# Editing a minibinder against an Achromobacter HicB-like antitoxin

The target was the HicB-like antitoxin of toxin-antitoxin system domain-containing protein from Achromobacter.

Target sequence: MQTAKWDFQIAQPERDGDEWRIGYTLISPIAGVPSESIAIDERFHSAHGAIAEATRLAQIHIADLNGEAPTFERPSDSEVPFDKDQRF

Starting binder: GRRETYVFAFNADGSPGMKRIDAPAPARFFVARSSKDQQLLSFDSGFIVTFRDEKGDGRWTVTAWYADSDARAEATIDADPDARPVRFTFAR

This is the structural model for those sequences.
């Protein structure tokens, strides 16, 4: 049975002293089932690290809800791609 | 404060595109591609760029900020990869 899939959004990282806290929101595809905000119990030493881990956890979470294998992003060492004409 | 000027657009493949004017573009980034309505760029410097289609109408809000700052810059871009890139200046 195919239904619309759960998705996620990454919350803004928040400072907690010298550390960072973060969570993510599960976006419900089902009428009458609300979206849900998930707080991550872990603290992080950078906002960047918090975002990366929140993304990983969110991917695992929606994969489980959707009955699929998780999809993971890997960090890039290059510049962000930009394929537009820059001669203006 | 220091001024940083960026150009934003969607690349032809739908991915977020960003370039910095008159300085090297930041590198070493992570992309959080969640739904059809959010893409997020996170840099190890703490720079964050969020692309969101708040209304689901193909008009995306791009917000750029450093994680340890309250200052933000915003612009609007179209999802159409043929749309003109949007330039804006972030002051820190």

All structures and binding outcomes described here were computed, and none was measured.

## Round 1: F8Q/R28F/D44F

Binder F8, on strand 1, grazed target F82. On strand 3, R28 formed a salt bridge with target D77 and a backbone hydrogen bond with S78, while loop residue D44 lay against target H48. When F8Q/R28F/D44F was modeled, the complex was greatly destabilized, and the starting design remained the template. No reliable pose emerged. Losing the salt bridge may have contributed, but the edits were not separated.

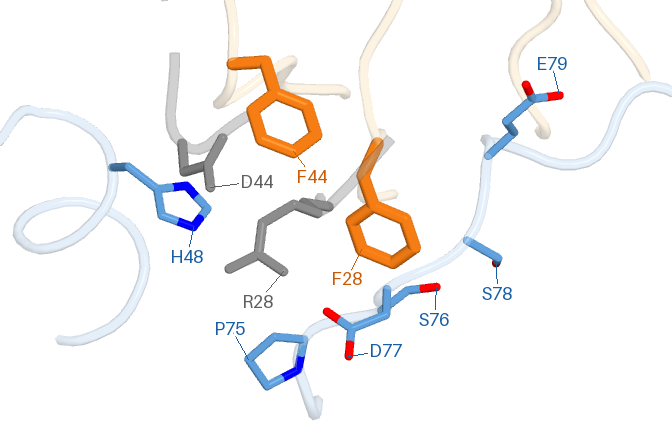
R28F/D44F overlaid on the earlier pose near target H48, D77 and S78, with old side chains gray, new ones orange and target residues blue. These views use one predicted model apiece and draw its polar contacts as dashes; the text goes by what most predictions agree on, which may be fewer bonds.

## Round 2: R20A

Binder R20, on strand 2, had no persistent target contact. The complex bearing R20A was predicted to be about as tight as the template's, and the edit was not kept. Alanine made no lasting contact either, suggesting that this side chain mattered little in the starting pose.

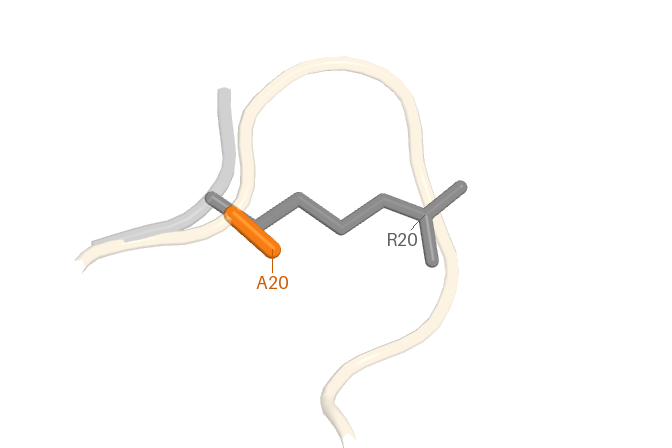
R20A, with no target residue close enough to draw.

## Round 3: S34F

This round concerned S34F, at a binder loop serine that rested against target F8. The edit was predicted to hurt binding severely and was discarded. The phenylalanine met target I10 instead, possibly because its ring could not fit where the serine had sat.

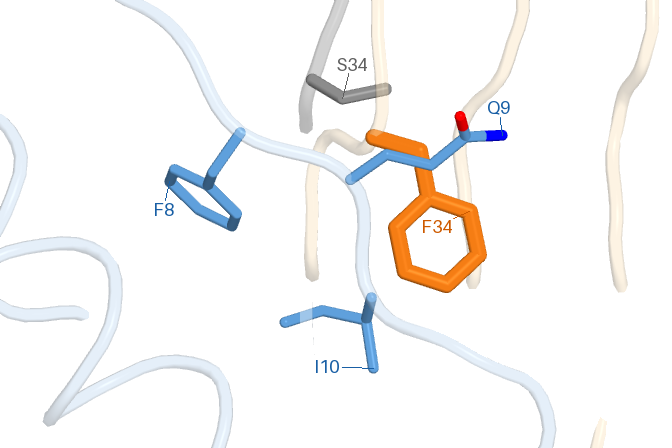
S34F near target F8, Q9 and I10, with the old binder overlaid on the new pose.

## Round 4: S34L

S34L placed an aliphatic side chain at the same site beside target F8. The variant was expected to bind far less tightly than the template. Leucine touched target F8, Q9 and I10, and binder F30 reached target R74, but binder A32 left target T55. Extra bulk here probably disturbed the seating of strand 3, despite the added local contacts.

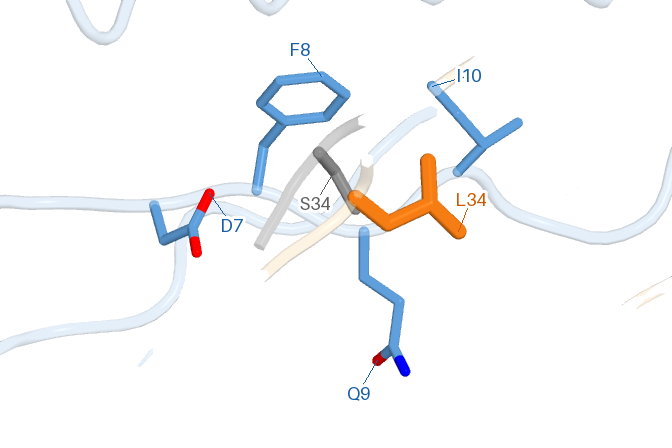
S34L beside target D7, F8, Q9 and I10.

## Round 5: F30K

Binder F30, on strand 3, packed against target E73 and the helical residues A52 and T55. When F30K was modeled, the complex was strongly destabilized and had no dependable pose. A flexible, charged lysine was presumably a poor substitute for an aromatic ring covering a largely nonpolar patch of helix.

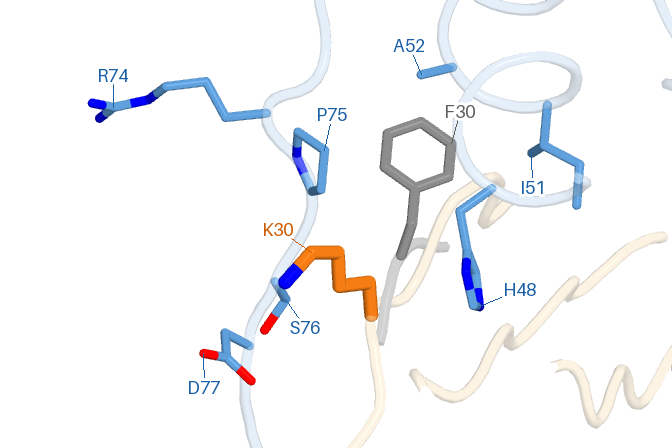
F30K near target H48, I51, A52 and P75.

## Round 6: G17R/S35R/L41I/S45N

In the binder, G17 on strand 2 skimmed target V80 to F82, and L41 on strand 4 contacted target V80. Loop residue S35 hydrogen-bonded through its backbone to target D7, while loop residue S45 had no steady partner. The complex bearing G17R/S35R/L41I/S45N was predicted to be tighter, and this variant became the template.

The pose shifted. R35 kept the backbone bond, packed against target K5, D7 and I62, and formed a salt bridge with target E68. I41 met target F88, R17 brushed target D85 to F88, and N45 stayed free. Binder N11, D13 and S15 engaged target R87, while strand 1 lost contacts with target F82 and K84. Arginine's reach and charge plausibly suited the acidic D7/E68 site, although this round did not isolate its contribution.

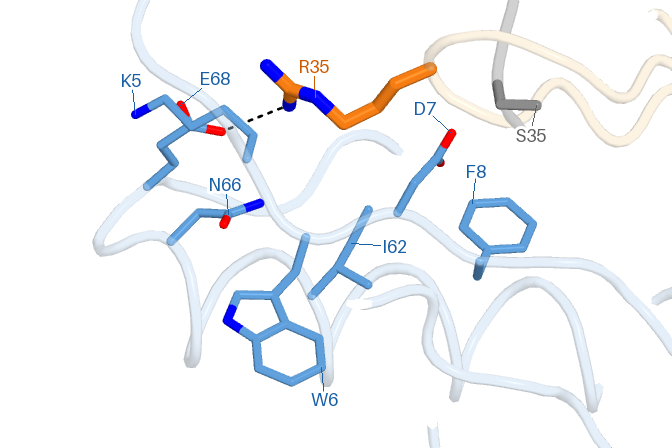
S35R among target K5, D7, I62 and E68.

## Round 7: Q39I

Q39I altered a strand 4 residue that had no stable contact with the target. The edit was predicted to help binding and was carried into the template. Isoleucine also lacked a steady partner, although binder R20 now lay against target V80. The contacts did not readily explain the gain; isoleucine's preference for β-strands may have steadied the binder.

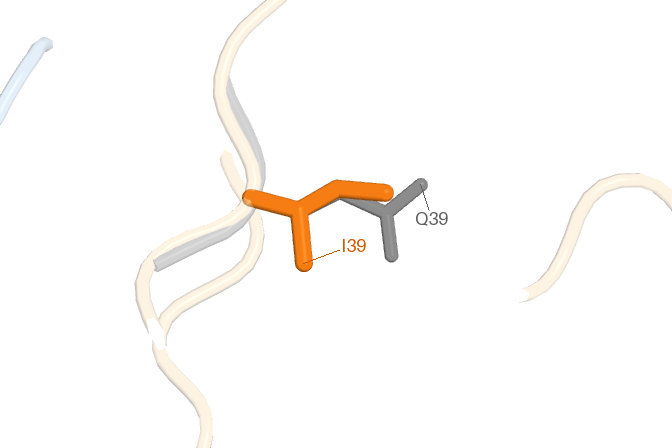
Q39I, with no target residue near enough to show.

## Round 8: R20A/R33K/T50I

Binder R20 now touched target V80, hydrogen-bonded to its backbone and paired backbones with target D83. R33, on strand 3, bonded to the backbone of target F88, and T50, on strand 5, had no regular partner. The R20A/R33K/T50I variant was expected to bind more tightly than the template and replaced it.

A20 packed against target F82 and paired backbones with K84, K33 preserved the bond to target F88, and I50 grazed target Q12. Binder M18 and A27 gained contacts with target F82, and R28 with target E79, while R17 and K19 lost some packing. A smaller residue at position 20 may have let the target's C-terminal segment settle along strand 2. However, R20A alone had been neutral in the starting pose, so the credit remained uncertain.

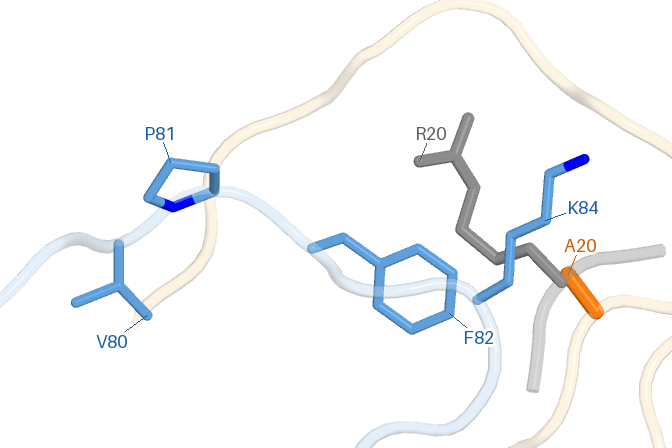
R20A beside target V80, P81, F82 and K84.

## Round 9: F29L/A32L/R52Q/D68R

On binder strand 3, F29 paired backbones with target V80 and nestled among V80, P81, F82, Q86 and F88, while A32 touched target T55. R52, on strand 5, contacted target Q9, and loop residue D68 skimmed target R15 and W20. When F29L/A32L/R52Q/D68R was modeled, the complex was greatly destabilized. No pose could be assigned with confidence. Loss of the F29 ring, crowding at position 32 and repulsion from target R15 were all possible causes.

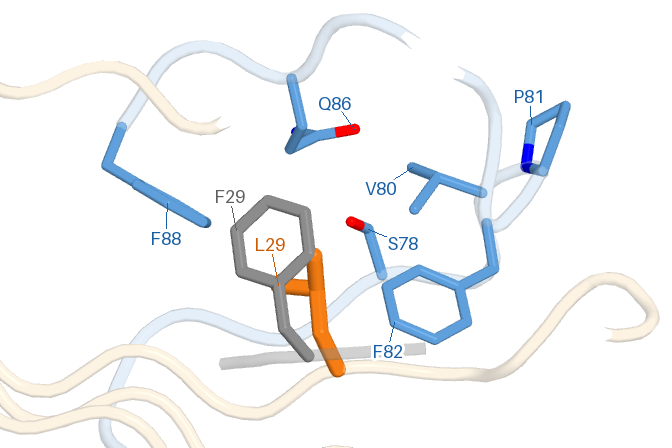
F29L among target V80, P81, F82, Q86 and F88.

## Round 10: A23M/R35S/R52Q

Binder loop residue A23 lightly touched target K84, R35 engaged target D7, I62 and E68, and R52 lay against target Q9. The complex bearing A23M/R35S/R52Q was predicted to be looser than the template's. M23 reached target F82, but S35 held no steady contact and Q52 only brushed target Q9. Binder K33 moved from target F88 to D7 and F8. The lost arginine contacts probably outweighed these additions.

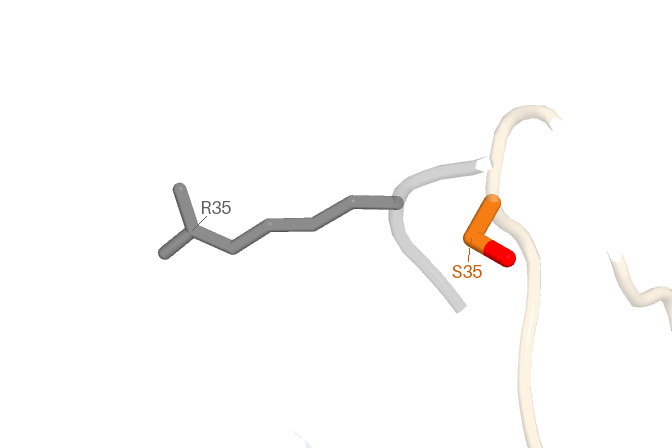
R35S, with the old binder overlaid on the new pose and no target residue within drawing range.

## Round 11: A20R/R33 restored (K33R)/Q38P

A20R/K33R/Q38P reversed two earlier edits and put proline in strand 4. Binder A20 had contacted target F82 and K84, and K33 target F88, while Q38 lay on target Q9 and hydrogen-bonded to the I10 backbone. The combination was predicted to hurt binding and was dropped.

R20 returned to target V80 and D83, and R33 added a backbone bond to target Q59. P38 still touched target Q9 but lost the bond to I10. Either the changed pairing at position 20 or proline's poor fit in a strand could have been responsible.

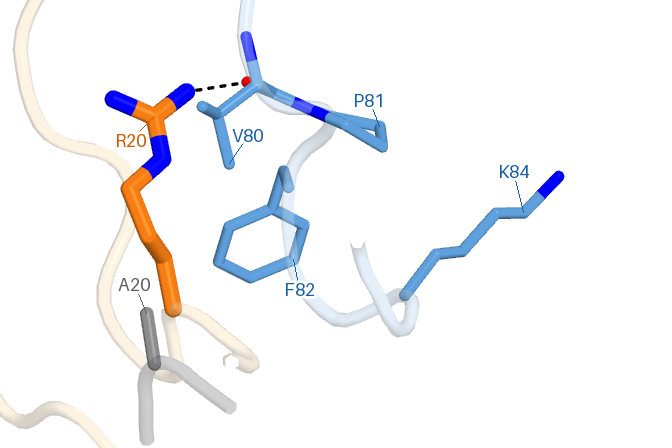
A20R beside target V80, P81, F82 and K84.

## Round 12: S42V/F43L/E54T

On binder strand 4, S42 hydrogen-bonded to target H48 and touched I51, while F43 bonded through its backbone to target H48 and packed against F82. Loop residue E54 had no lasting contact. The S42V/F43L/E54T variant was expected to bind far less tightly than the template, and its placement was unreliable. Removing the serine hydroxyl and the aromatic ring may have loosened a segment that bridged the target's helix and C-terminal region.

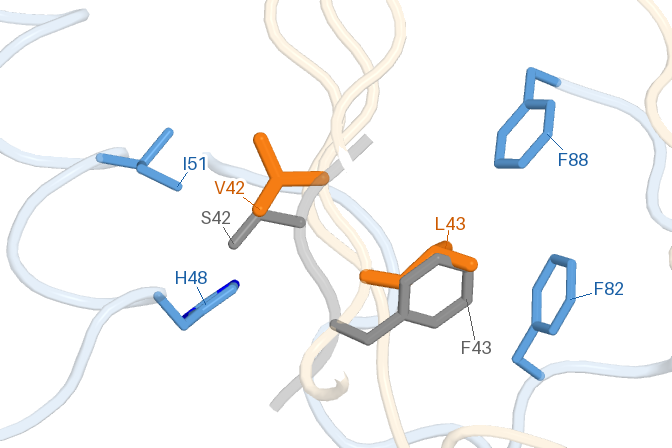
S42V/F43L near target H48, I51, F82 and F88.

## Round 13: R35S

This round changed only binder R35, which contacted target D7 and I62 and formed the salt bridge with E68. When R35S was modeled, the complex was destabilized. Serine kept no steady contact, binder K33 again switched from target F88 to D7 and F8, and binder F30 and V31 lost packing on target E79 and F88, respectively. The result isolated the value of R35 and suggested that its removal could account for round 10.

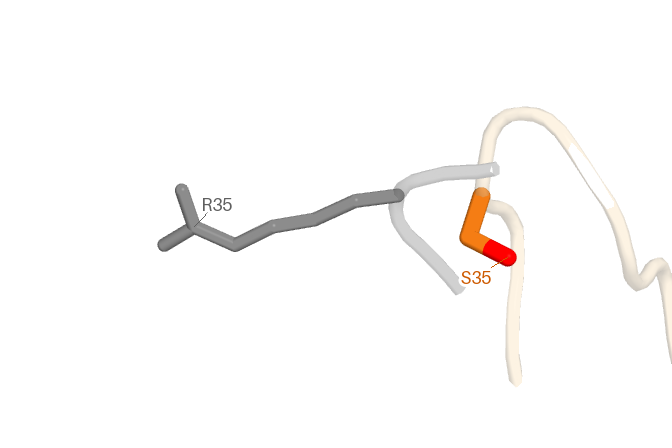
R35S, with the old binder superposed on the new pose and no target residue close enough to draw.

## Round 14: D68E

Binder D68 made only glancing contact with target R15 and W20. The complex bearing D68E was predicted to be about as tight as before, and the template was retained. The longer glutamate formed a salt bridge with target R15. The costs of desolvating and ordering the side chains may have offset that attraction.

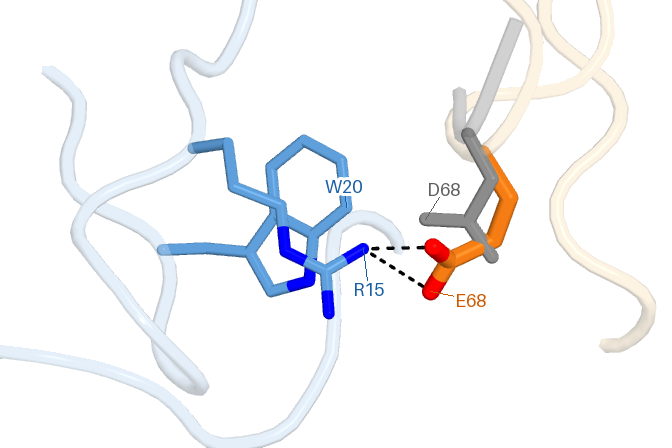
D68E beside target R15 and W20.

## Round 15: R28K/D37E/D44G/R72K

Next came R28K/D37E/D44G/R72K. Binder R28 had bonded to the backbone of target E79 and lain against V80 and P81. In the binder's loops, D37 grazed target D7 and Q9, D44 touched target H48 near the like-charged E79, and R72 hydrogen-bonded to target Q12. The set was predicted to hurt binding severely, and no trustworthy pose was found. Glycine may have made the loop beside target H48 too flexible, but the three conservative edits could not be excluded.

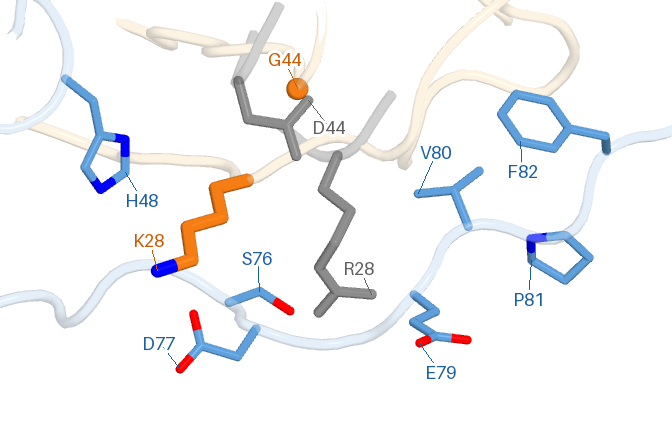
R28K/D44G near target H48, E79, V80 and P81.

## Round 16: V31Y/F43L/D68L

Binder V31, on strand 3, rested against target F88, F43 contacted target H48 and F82, and D68 skimmed target R15 and W20. The V31Y/F43L/D68L variant was expected to bind much less tightly than the template. Its pose was too uncertain to assign contacts. Tyrosine may have crowded target F88, and F43L, shared with round 12, was again a possible cause.

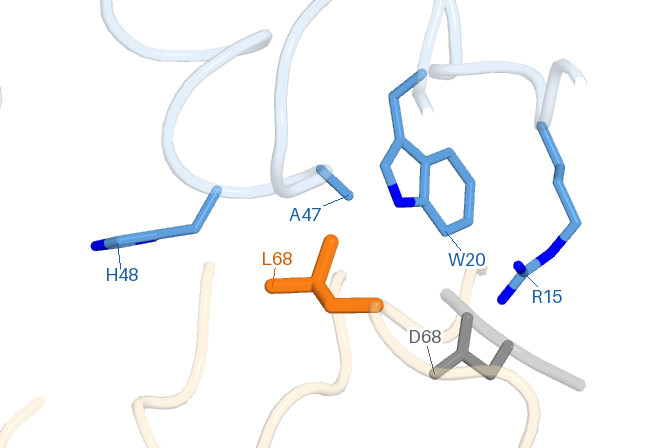
D68L overlaid on the earlier pose near target R15, W20, A47 and H48.

## Round 17: S34Y/D37N/S42I

Binder S34 sat against target F8, D37 brushed target D7 and Q9, and S42 hydrogen-bonded to target H48 beside I51. When S34Y/D37N/S42I was modeled, the complex was strongly destabilized. Y34 contacted target F8 and Q59 and hydrogen-bonded to T55, N37 had no steady partner, and I42 touched target H48 and I51 without the hydrogen bond. Binder R28 and F30 both lost contacts. As in round 4, added bulk may have unseated strand 3.

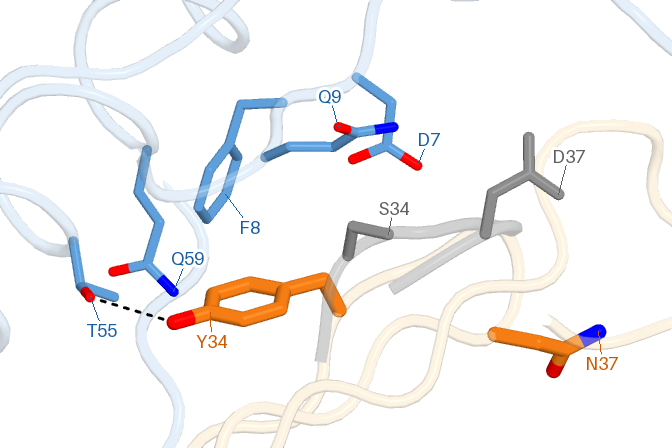
S34Y/D37N near target D7, F8, Q9, T55 and Q59.

## Round 18: S15E/S42T/A67G/R72Y

Binder S15, on strand 2, grazed target R87 and F88, and S42 engaged target H48 and I51. Loop residues A67 and R72 contacted target W20 and Q12, respectively. The complex bearing S15E/S42T/A67G/R72Y was predicted to be far looser than the template's, with no well-defined pose. Threonine retained a hydroxyl, so its β-branch may have fitted poorly, although the other edits could equally have caused the decline.

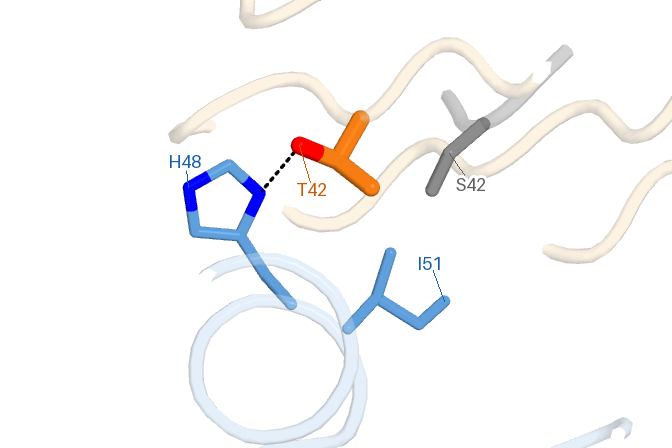
S42T beside target H48 and I51.

## Round 19: F29L/F43Y/A67V

F29L/F43Y/A67V changed both binder phenylalanines that packed against target F82, along with the alanine on target W20. These edits were predicted to hurt binding greatly and were not adopted. The binder could not be placed reliably. As in round 9, leucine may have underfilled the site around position 29, though the added hydroxyl at 43 or bulk at 67 might also have interfered.

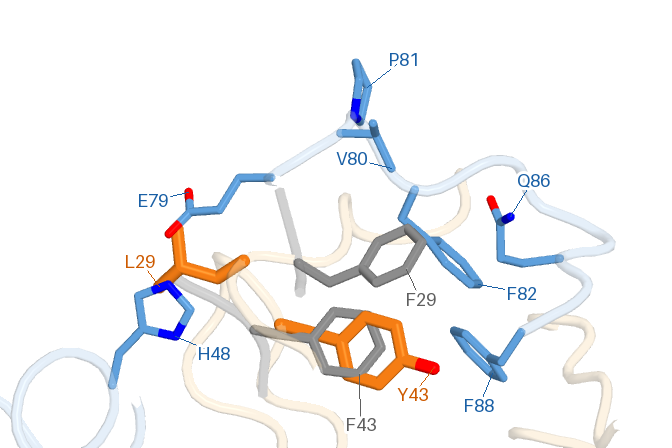
F29L/F43Y overlaid on the earlier pose near target H48, V80, F82 and F88.

## The final design

The best design was the round 8 template, which carried G17R/R20A/R33K/S35R/Q39I/L41I/S45N/T50I. It was predicted to bind far better than the starting design, with a confidently modeled interface.

Final binder: GRRETYVFAFNADGSPRMKAIDAPAPARFFVAKSRKDQILISFDNGFIVIFRDEKGDGRWTVTAWYADSDARAEATIDADPDARPVRFTFAR

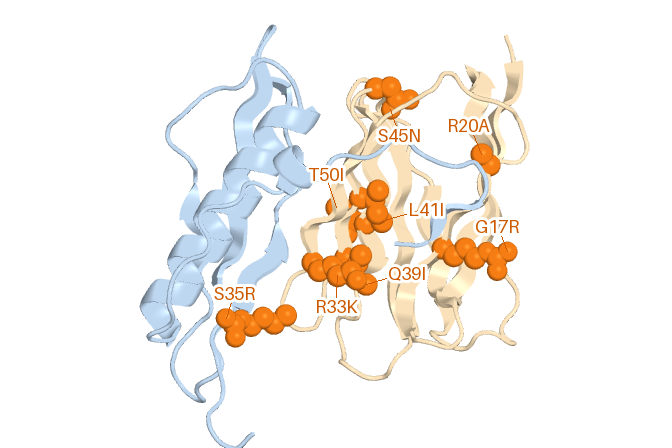
The whole final complex, with the target pale blue, the binder pale orange and side chains that differ from the start as orange spheres.

## What the predictions favored

The predictions favored a binder whose strands held the target's C-terminal segment, V80 to F88, through backbone pairing and nonpolar packing. Binder M18, A20, F29, V31, I41 and F43 surrounded target F82 and F88, flanked by salt bridges from D13 to target R87 and from R17 to target D85. Binder F30, A32, L40 and S42 covered the target helix spanning H48 to T55, and Q38 hydrogen-bonded to the backbone of target I10.

Single edits gave the firmest guidance. They favored an aromatic ring over lysine at binder position 30, a small residue at 34, arginine at 35 to reach target D7 and E68, and isoleucine at 39 despite its lack of direct contact. Combined edits suggested, less certainly, keeping alanine at 20, phenylalanine at 29 and 43, serine at 42, and R28, Q38 and D44.

The changes to avoid were bulk at binder position 34, positive charge at 30, loss of R35 and, tentatively, β-branching at 42 or proline at 38. New contacts alone did not ensure tighter predicted binding, particularly when they came at the expense of those made by strand 3.